# Exploring a minibinder on the helices of Tlp

The surface this binder covers is largely helical, with patches of exposed hydrophobic side chains set among amides and charges of both signs. It belongs to Tlp, a small, acid-soluble spore protein from Bacillaceae. All structures here are computed, and every shift in binding is a prediction rather than a measurement.

Target sequence: MQKPNKDDRSNNVERLEQMVENTQQNIQEANETADNTNLTASQKEQIKEKNQHRQESIEQFQIEIQEEKAYREGNDLQ

Starting minibinder, 85 residues: SEEEEEEEEERRLFPYYLMDVQDFLDDLDIIAQSSSSSSLEEIEKVFEKYFSRFLSKIKSFPFSSTDINQLFDTFDKIRKRFKNR

Predicted structure:
Amino acid sequence: MQKPNKDDRSNNVERLEQMVENTQQNIQEANETADNTNLTASQKEQIKEKNQHRQESIEQFQIEIQEEKAYREGNDLQ
Amino acid sequence: SEEEEEEEEERRLFPYYLMDVQDFLDDLDIIAQSSSSSSLEEIEKVFEKYFSRFLSKIKSFPFSSTDINQLFDTFDKIRKRFKNR
Repeated sequence: MQKPNKDDRSNNVERLEQMVENTQQNIQEANETADNTNLTASQKEQIKEKNQHRQESIEQFQIEIQEEKAYREGNDLQ
Repeated sequence: SEEEEEEEEERRLFPYYLMDVQDFLDDLDIIAQSSSSSSLEEIEKVFEKYFSRFLSKIKSFPFSSTDINQLFDTFDKIRKRFKNR
């Protein structure tokens, strides 16, 4: 309990990588489903805007991943 | 205390998990509002696929039982809205 555990709960890199993968899957699922259903133009625009926000979230997660990896590598070199 | 710090770290990530699932279910709601679908079978397959991924998210993310109940209620409301269209 005293120090970070290497499992999923204490390791932000692995959890952030999971969020990237999940967000990518959300984009793929929305596009596939929208292509296979008869959506109105308004519904298609809603999906497009949400996917743009998801892409922004992925970029933010990837920045946080790189920051966390640099911190871990700095500690390992000590 | 270290337990309080560890709980605070999990809470920092918690909005991301909640947002991911709520945003995923919002897609289903948008799609289900397409009331003119010629095939109930095709829409039921969409609900099956989204429900399967919803369950996987609930299992993977560290939600409380209160959050889980609220998310199931959200899914149920979306399904009822579709069936009442």

The binder presents two helices and nearby loops to the target. Each trial makes changes to the template, the best design so far, which at first is the starting sequence.

## Trial 1: Asp23Asn + Gln33Arg + Arg53Lys

In the binder's first helix, Asp23 forms salt bridges with the target's Lys50 and Arg54. Loop residue Gln33 grazes target Gln43, while Arg53, in the second helix, bonds to target Gln25, Asn26 and Glu29.

Predicted affinity is much lower, and no reliable pose emerges. Asparagine lacks aspartate's charge, and lysine offers fewer hydrogen bonds than arginine; either could matter.

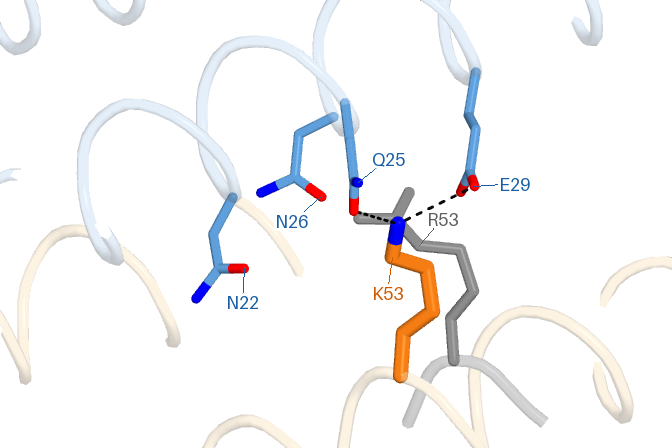
Arg53Lys near target Gln25, Asn26 and Glu29, with the old side chain gray, the new one orange and target residues blue. In every panel, a dashed line is a polar contact in that particular model; the text counts only contacts that most of the models share.

## Trial 2: Asp20Met + Arg53Ser + Lys57Ser

The binder's Asp20, Arg53 and Lys57 all hydrogen-bond to target Asn26, and Asp20 also rests against target Met19.

This variant comes out far behind in the prediction. In a shifted pose, Met20 lies against target Met19 and Asn22, and Ser57 bonds to Asn22. Ser53 holds nothing steadily, so lost reach and charge may outweigh the new packing.

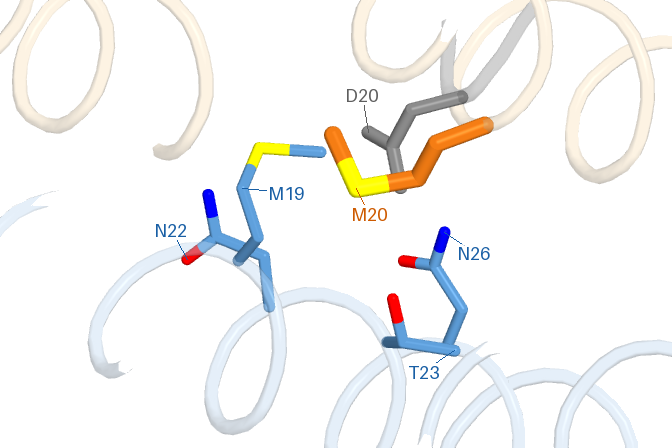
Asp20Met beside target Met19, Asn22 and Asn26.

## Trial 3: Asp20Thr + Ile30His

Besides Asp20, this trial changes Ile30, farther along the first helix, which nestles against the target's Gln43, Gln46 and Ile47.

The pair is predicted to impair binding severely, and the binder cannot be placed with confidence. Polar histidine may suit that partly greasy patch poorly, though threonine could also contribute.

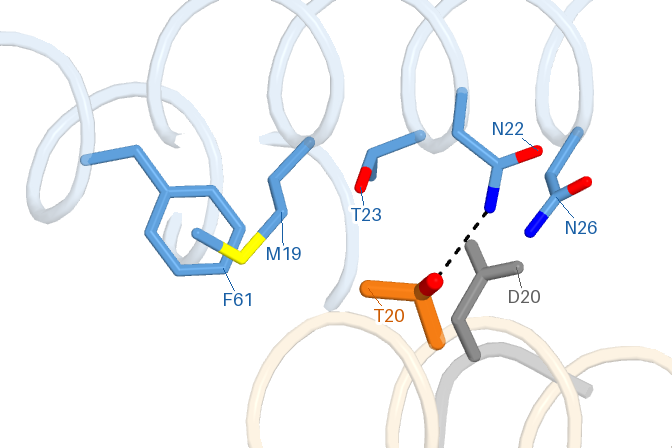
Asp20Thr near target Met19, Asn26 and Phe61.

## Trial 4: Asp23Glu + Asp26Ala

Both binder aspartates pair with target Lys50, and Asp23 also pairs with target Arg54.

The result is a much poorer predicted binder. Glu23 keeps the salt bridge to Lys50 but not to Arg54, Ala26 hardly reaches Lys50, and binder Asp27 loses its Lys50 bridge. This cluster seems to depend on the placement of its acids as well as their charge.

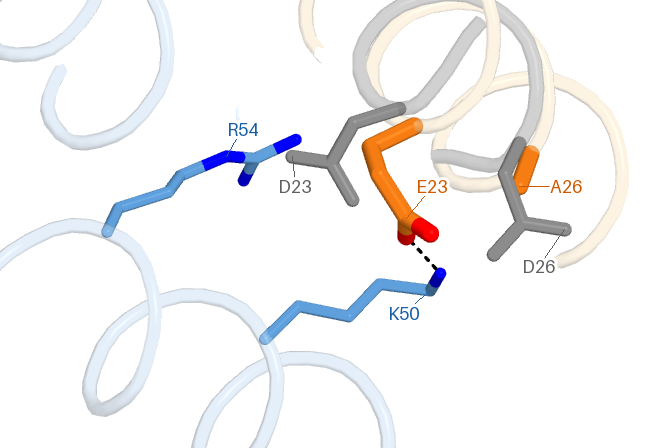
Asp23Glu and Asp26Ala facing target Lys50 and Arg54.

## Trial 5: Phe61Thr + Pro62Gln

In the loop after the binder's second helix, Phe61 leans on target Met19 and Pro62 brushes target Arg15.

Predicted affinity drops sharply. Neither replacement keeps a steady contact, and the binder moves. Losing the aromatic cover over Met19 is a plausible cause, as is loosening the loop by removing proline.

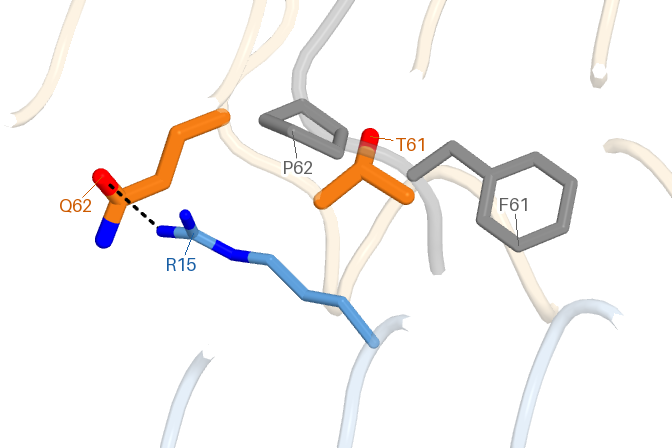
Phe61Thr and Pro62Gln near target Arg15, with the old binder overlaid on the new pose.

## Trial 6: Ser34Leu + Lys49Ile + Tyr50Lys

Binder Ser34 only skims target Gln43. On the second helix, Lys49 forms a salt bridge with target Glu29, and Tyr50 lies against target Glu29 and Thr33.

The prediction puts this design far behind, with no dependable pose. Giving up both a salt bridge and a broad ring may leave that helix poorly seated.

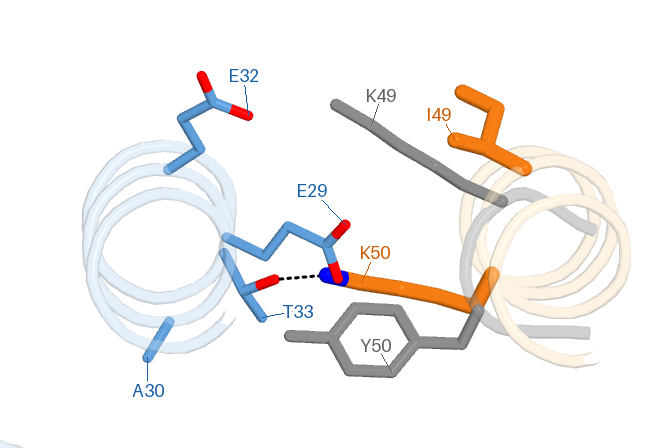
Lys49Ile and Tyr50Lys opposite target Glu29, Glu32 and Thr33.

## Trial 7: Asp23Ser + Phe24Leu + Ile30Leu

All three positions lie in the binder's first helix. Asp23 pairs with target Lys50 and Arg54, Phe24 makes only glancing contacts, and Ile30 meets target Gln43, Gln46 and Ile47.

Predicted affinity is lower. Leu30 preserves isoleucine's contacts and Leu24 stays marginal. Ser23 hydrogen-bonds to Arg54 but cannot form salt bridges, making lost charge the likeliest explanation.

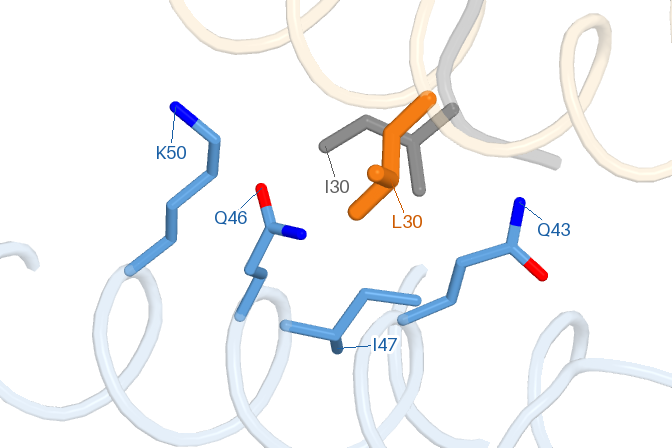
Ile30Leu against target Gln43, Gln46 and Ile47.

## Trial 8: Tyr16Asp + Asp20Gly + Asp27Asn

Binder Tyr16 covers the target's Met19 and Phe61 and hydrogen-bonds to its Glu64. Asp20 touches target Met19 and Asn26, while Asp27 bridges target Lys50 and Arg54.

Together the changes are predicted to impair binding greatly, leaving the pose uncertain. Asp16 could repel Glu64, glycine may weaken the helix, and Asn27 removes a charge from the basic patch's partners.

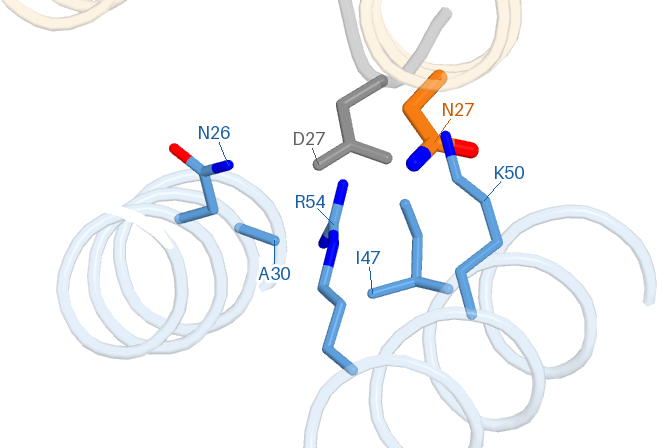
Asp27Asn near target Lys50 and Arg54, with the variant overlaid on the earlier pose.

## Trial 9: Glu10Asn + Arg53Asn

Binder Glu10 sits in a loop with no lasting target contact, whereas Arg53 engages target Gln25, Asn26 and Glu29.

This is a far poorer predicted binder, without a trustworthy pose. Suspicion falls on position 53, where short, neutral asparagine probably cannot span the gap.

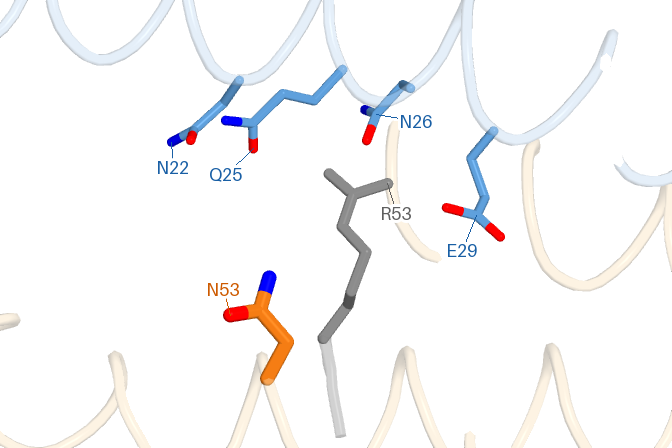
Arg53Asn near target Gln25, Asn26 and Glu29, with the variant overlaid on the earlier pose.

## Trial 10: Asp26Asn + Lys49Phe + Tyr50Ile

Binder Asp26 pairs with target Lys50, Lys49 pairs with target Glu29, and Tyr50 covers target Glu29 and Thr33.

Predicted affinity is far lower, and the binder finds no convincing placement. Charge pairing is removed from both helices, and hydrophobic side chains are probably poor company for Glu29.

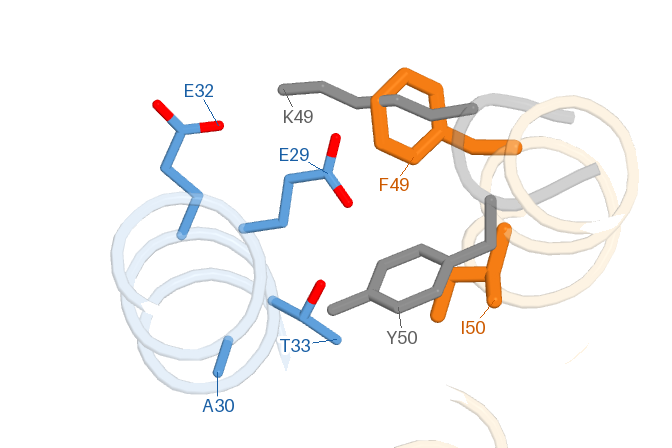
Lys49Phe and Tyr50Ile near target Glu29, Glu32 and Thr33.

## Trial 11: Glu3Ala + Tyr50Gln + Arg53Lys

Binder Glu3 has no regular partner. Tyr50 and Arg53 both meet target Glu29, with Tyr50 also touching target Thr33 and Arg53 bonding to target Gln25 and Asn26.

The variant falls well behind in the prediction. Ala3 and Gln50 make no steady contact, and Lys53 merely rests against Glu29. Keeping a positive charge here appears insufficient without the accompanying bonds and packing.

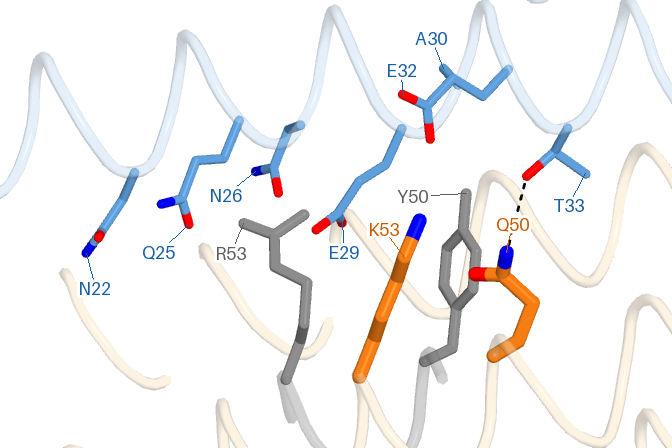
Tyr50Gln and Arg53Lys facing target Asn26, Glu29 and Thr33.

## Trial 12: Tyr16Ser + Tyr17Trp

Both binder tyrosines touch target Met19, and Tyr16 also reaches the target's Phe61 and Glu64.

Predicted affinity is essentially unchanged, so the template stays. Ser16 makes little contact, but Trp17 spreads across target Arg15, Gln18 and Met19. The larger ring may make up for the one removed.

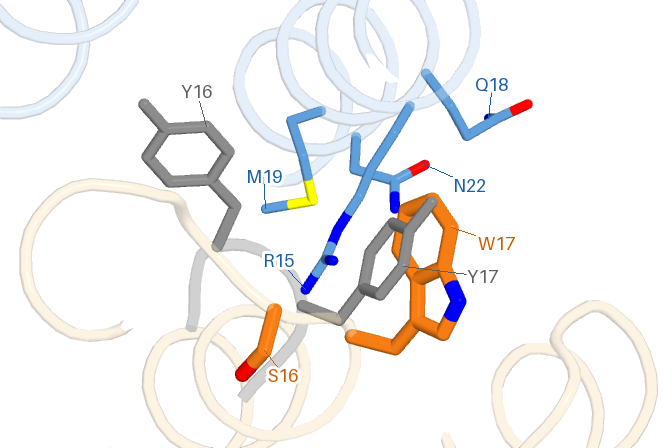
Tyr16Ser and Tyr17Trp near target Arg15, Gln18 and Met19, with the old binder overlaid on the new pose.

## Trial 13: Glu8Pro + Asp20Ile

Binder Glu8 lies in a loop without a steady partner. Asp20 sits against target Met19 and hydrogen-bonds to target Asn26.

The pair is predicted to improve binding and becomes the template. Pro8 makes no steady contact, while Ile20 touches the target's Met19 and Phe61, with a backbone hydrogen bond to Asn26. A branched hydrophobic side chain probably suits this patch better than an acid, although proline's share is unknown. The earlier methionine and threonine came with other interface changes, so they are not clean comparisons.

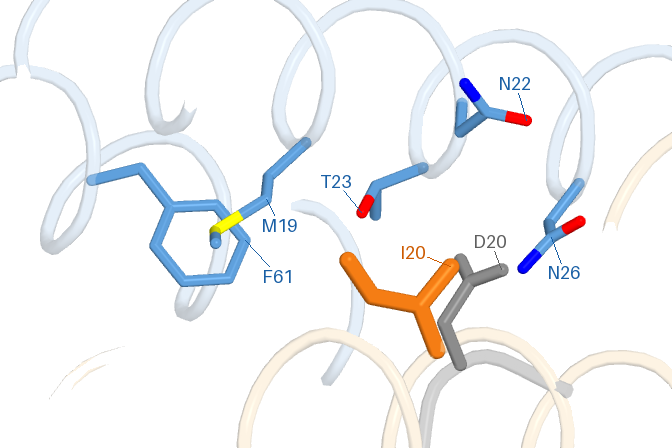
Asp20Ile beside target Met19, Asn26 and Phe61.

## Trial 14: Ser37Ala + Glu42Arg

Between the binder's helices, Ser37 touches target Asn38 and shares a backbone hydrogen bond with it. Glu42, in the second helix, grazes the same residue.

The design is a much poorer predicted binder than the new template. Ala37 loses contact, Arg42 bonds to the backbone of target Asn36, and the pose shifts, breaking distant bonds to target Glu64 and Glu68. The loop contact may help position the whole binder.

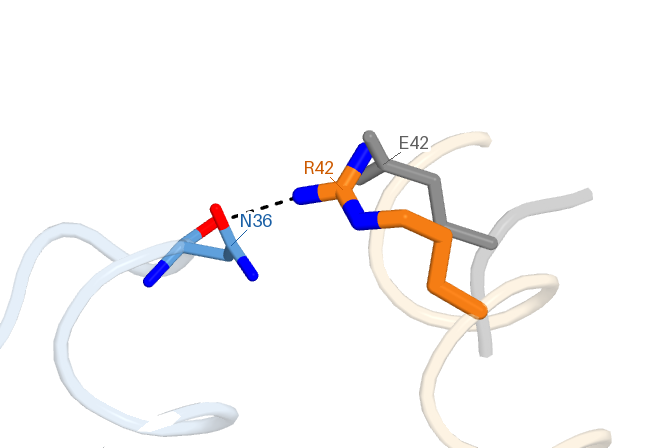
Glu42Arg near target Asn36, with the old binder overlaid on the new pose.

## Trial 15: Tyr50Arg + Arg53Gln

In this template, binder Tyr50 hydrogen-bonds to target Thr33 and Arg53 forms a salt bridge with target Glu29.

The two designs come out about level in the prediction, and the template is kept. Arg50 bonds to Thr33 and the Glu29 backbone, while Gln53 hydrogen-bonds to Glu29. Arginine at 53 is thus replaceable in this setting, perhaps because both newcomers still reach the target and an arginine remains nearby.

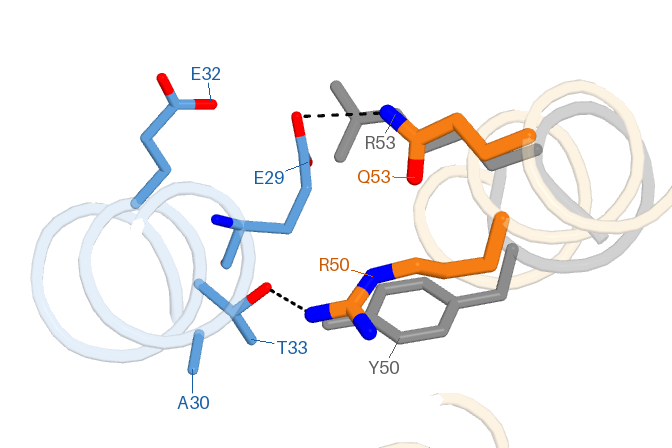
Tyr50Arg and Arg53Gln beside target Glu29 and Thr33.

## Trial 16: Phe14Leu + Tyr16Arg + Tyr17Glu

Binder loop residue Phe14 has no stable contact. Tyr16 lies against the target's Leu16, Met19, Phe61 and Glu64, and Tyr17 against its Arg15 and Met19.

Predicted affinity is higher, and all three changes join the template. Arg16 forms a salt bridge with Glu64 while still touching Phe61, and Glu17 pairs with Arg15 while touching Met19. Leu14 just brushes Arg15. The gain plausibly comes from matching the charges around the hydrophobic patch while retaining some packing.

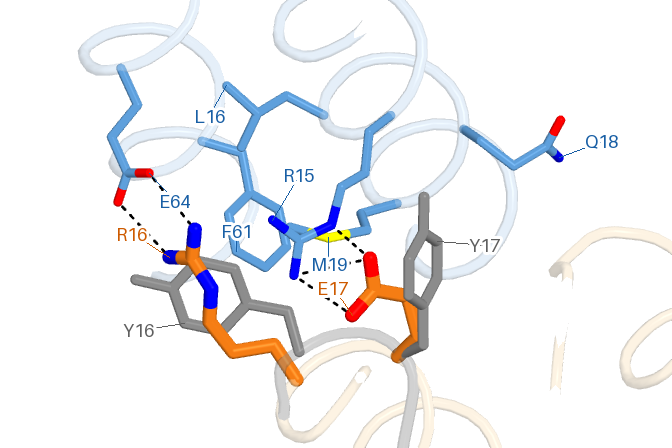
Tyr16Arg and Tyr17Glu among target Arg15, Met19, Phe61 and Glu64.

## Trial 17: Glu3Leu + Leu14Val + Asp23Pro

Binder Glu3 makes no steady contact and Leu14 skims target Arg15, while Asp23 bridges target Lys50 and Arg54.

These changes are predicted to impair binding heavily. Leu3 and Val14 find no lasting partners, and Pro23 only rests against target Asn26 and Arg54. The pose shifts, taking binder Ile20 off the target's Met19 and Phe61. Proline removes the charge and probably distorts the helix too.

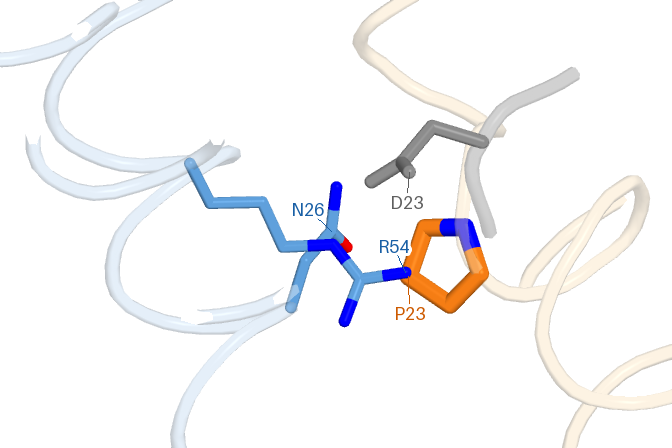
Asp23Pro near target Asn26 and Arg54, with the old binder overlaid on the new pose.

## Trial 18: Leu13Ala + Asp27His + Arg53Glu

Binder Leu13 lightly touches target Arg15. Asp27 pairs with target Lys50 and Arg54, and Arg53 with target Glu29 and Glu32.

Predicted affinity ends up far lower. Ala13 remains peripheral, but in the altered pose His27 meets target Glu29, Ala30, Thr33 and Ile47, and binder Asp23 loses its bridge to Lys50. Glu53 sits against the like-charged Glu29. The new packing apparently cannot offset the disrupted charge pairing.

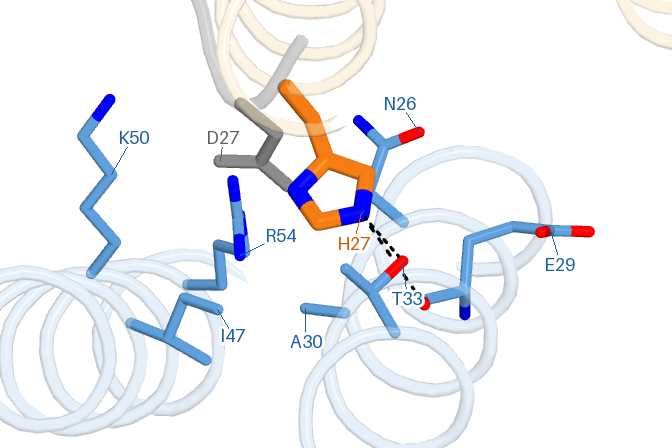
Asp27His near target Thr33, Ile47, Lys50 and Arg54.

## Trial 19: Glu9Ser + Ser34Ala

Both are binder loop residues without a consistent target contact.

Predicted affinity holds about steady, and the template is retained. Ser9 hydrogen-bonds to target Asn12 and Ala34 touches target Leu39, while binder Ile31 loses Leu39. These small gains and losses at the edges may simply cancel.

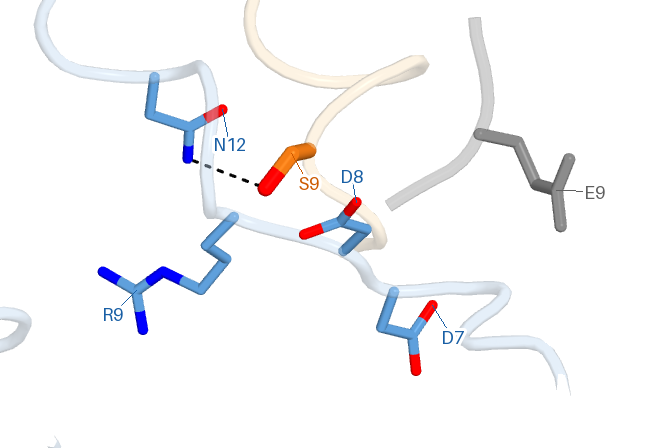
Glu9Ser near target Arg9 and Asn12, with the old binder overlaid on the new pose.

## What Tlp wants from a binder

The best design comes from trial 16 and carries Glu8Pro + Phe14Leu + Tyr16Arg + Tyr17Glu + Asp20Ile. Its predicted affinity is far higher than the starting design's, and its interface is modelled with confidence.

Final sequence: SEEEEEEPEERRLLPRELMIVQDFLDDLDIIAQSSSSSSLEEIEKVFEKYFSRFLSKIKSFPFSSTDINQLFDTFDKIRKRFKNR

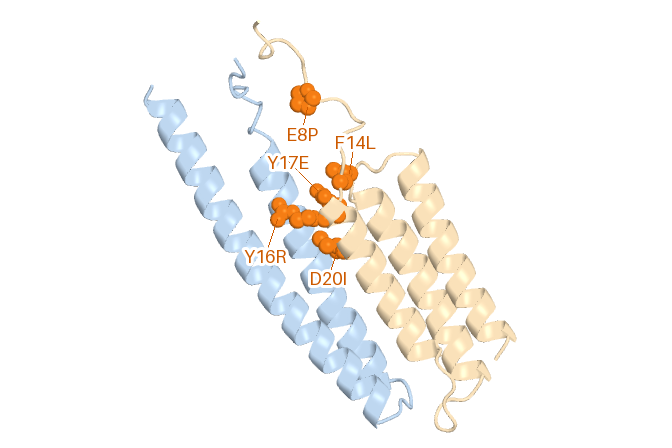
The final complex, with the target pale blue, the binder pale orange and side chains that differ from the start as orange spheres.

No change was tested alone, so individual roles remain inferences. The predictions favor hydrophobic cover over the target's Met19 and Phe61, supplied by binder Ile20 and helped at Met19 by the binder's own Phe61. At the rim, they favor long, complementary charges: binder Arg16 for target Glu64, and binder Glu17 for target Arg15.

Opposite target Lys50 and Arg54, they favor aspartates at binder positions 23, 26 and 27; every variant that altered one came out behind. Around target Asn26, Glu29, Glu32 and Thr33, they favor long, mostly basic hydrogen-bond donors, here binder Lys49, Tyr50, Arg53 and Lys57, with Arg50 plus Gln53 a comparable alternative. Binder Ile30 and Ile31 add aliphatic packing near target Gln43 and Leu39, and Ser37 meets target Asn38.

The predictions argue against neutralizing the aspartate cluster, putting proline or glycine inside the first helix, placing a short or acidic side chain at binder position 53, or stripping away the loop contacts at either end of the second helix.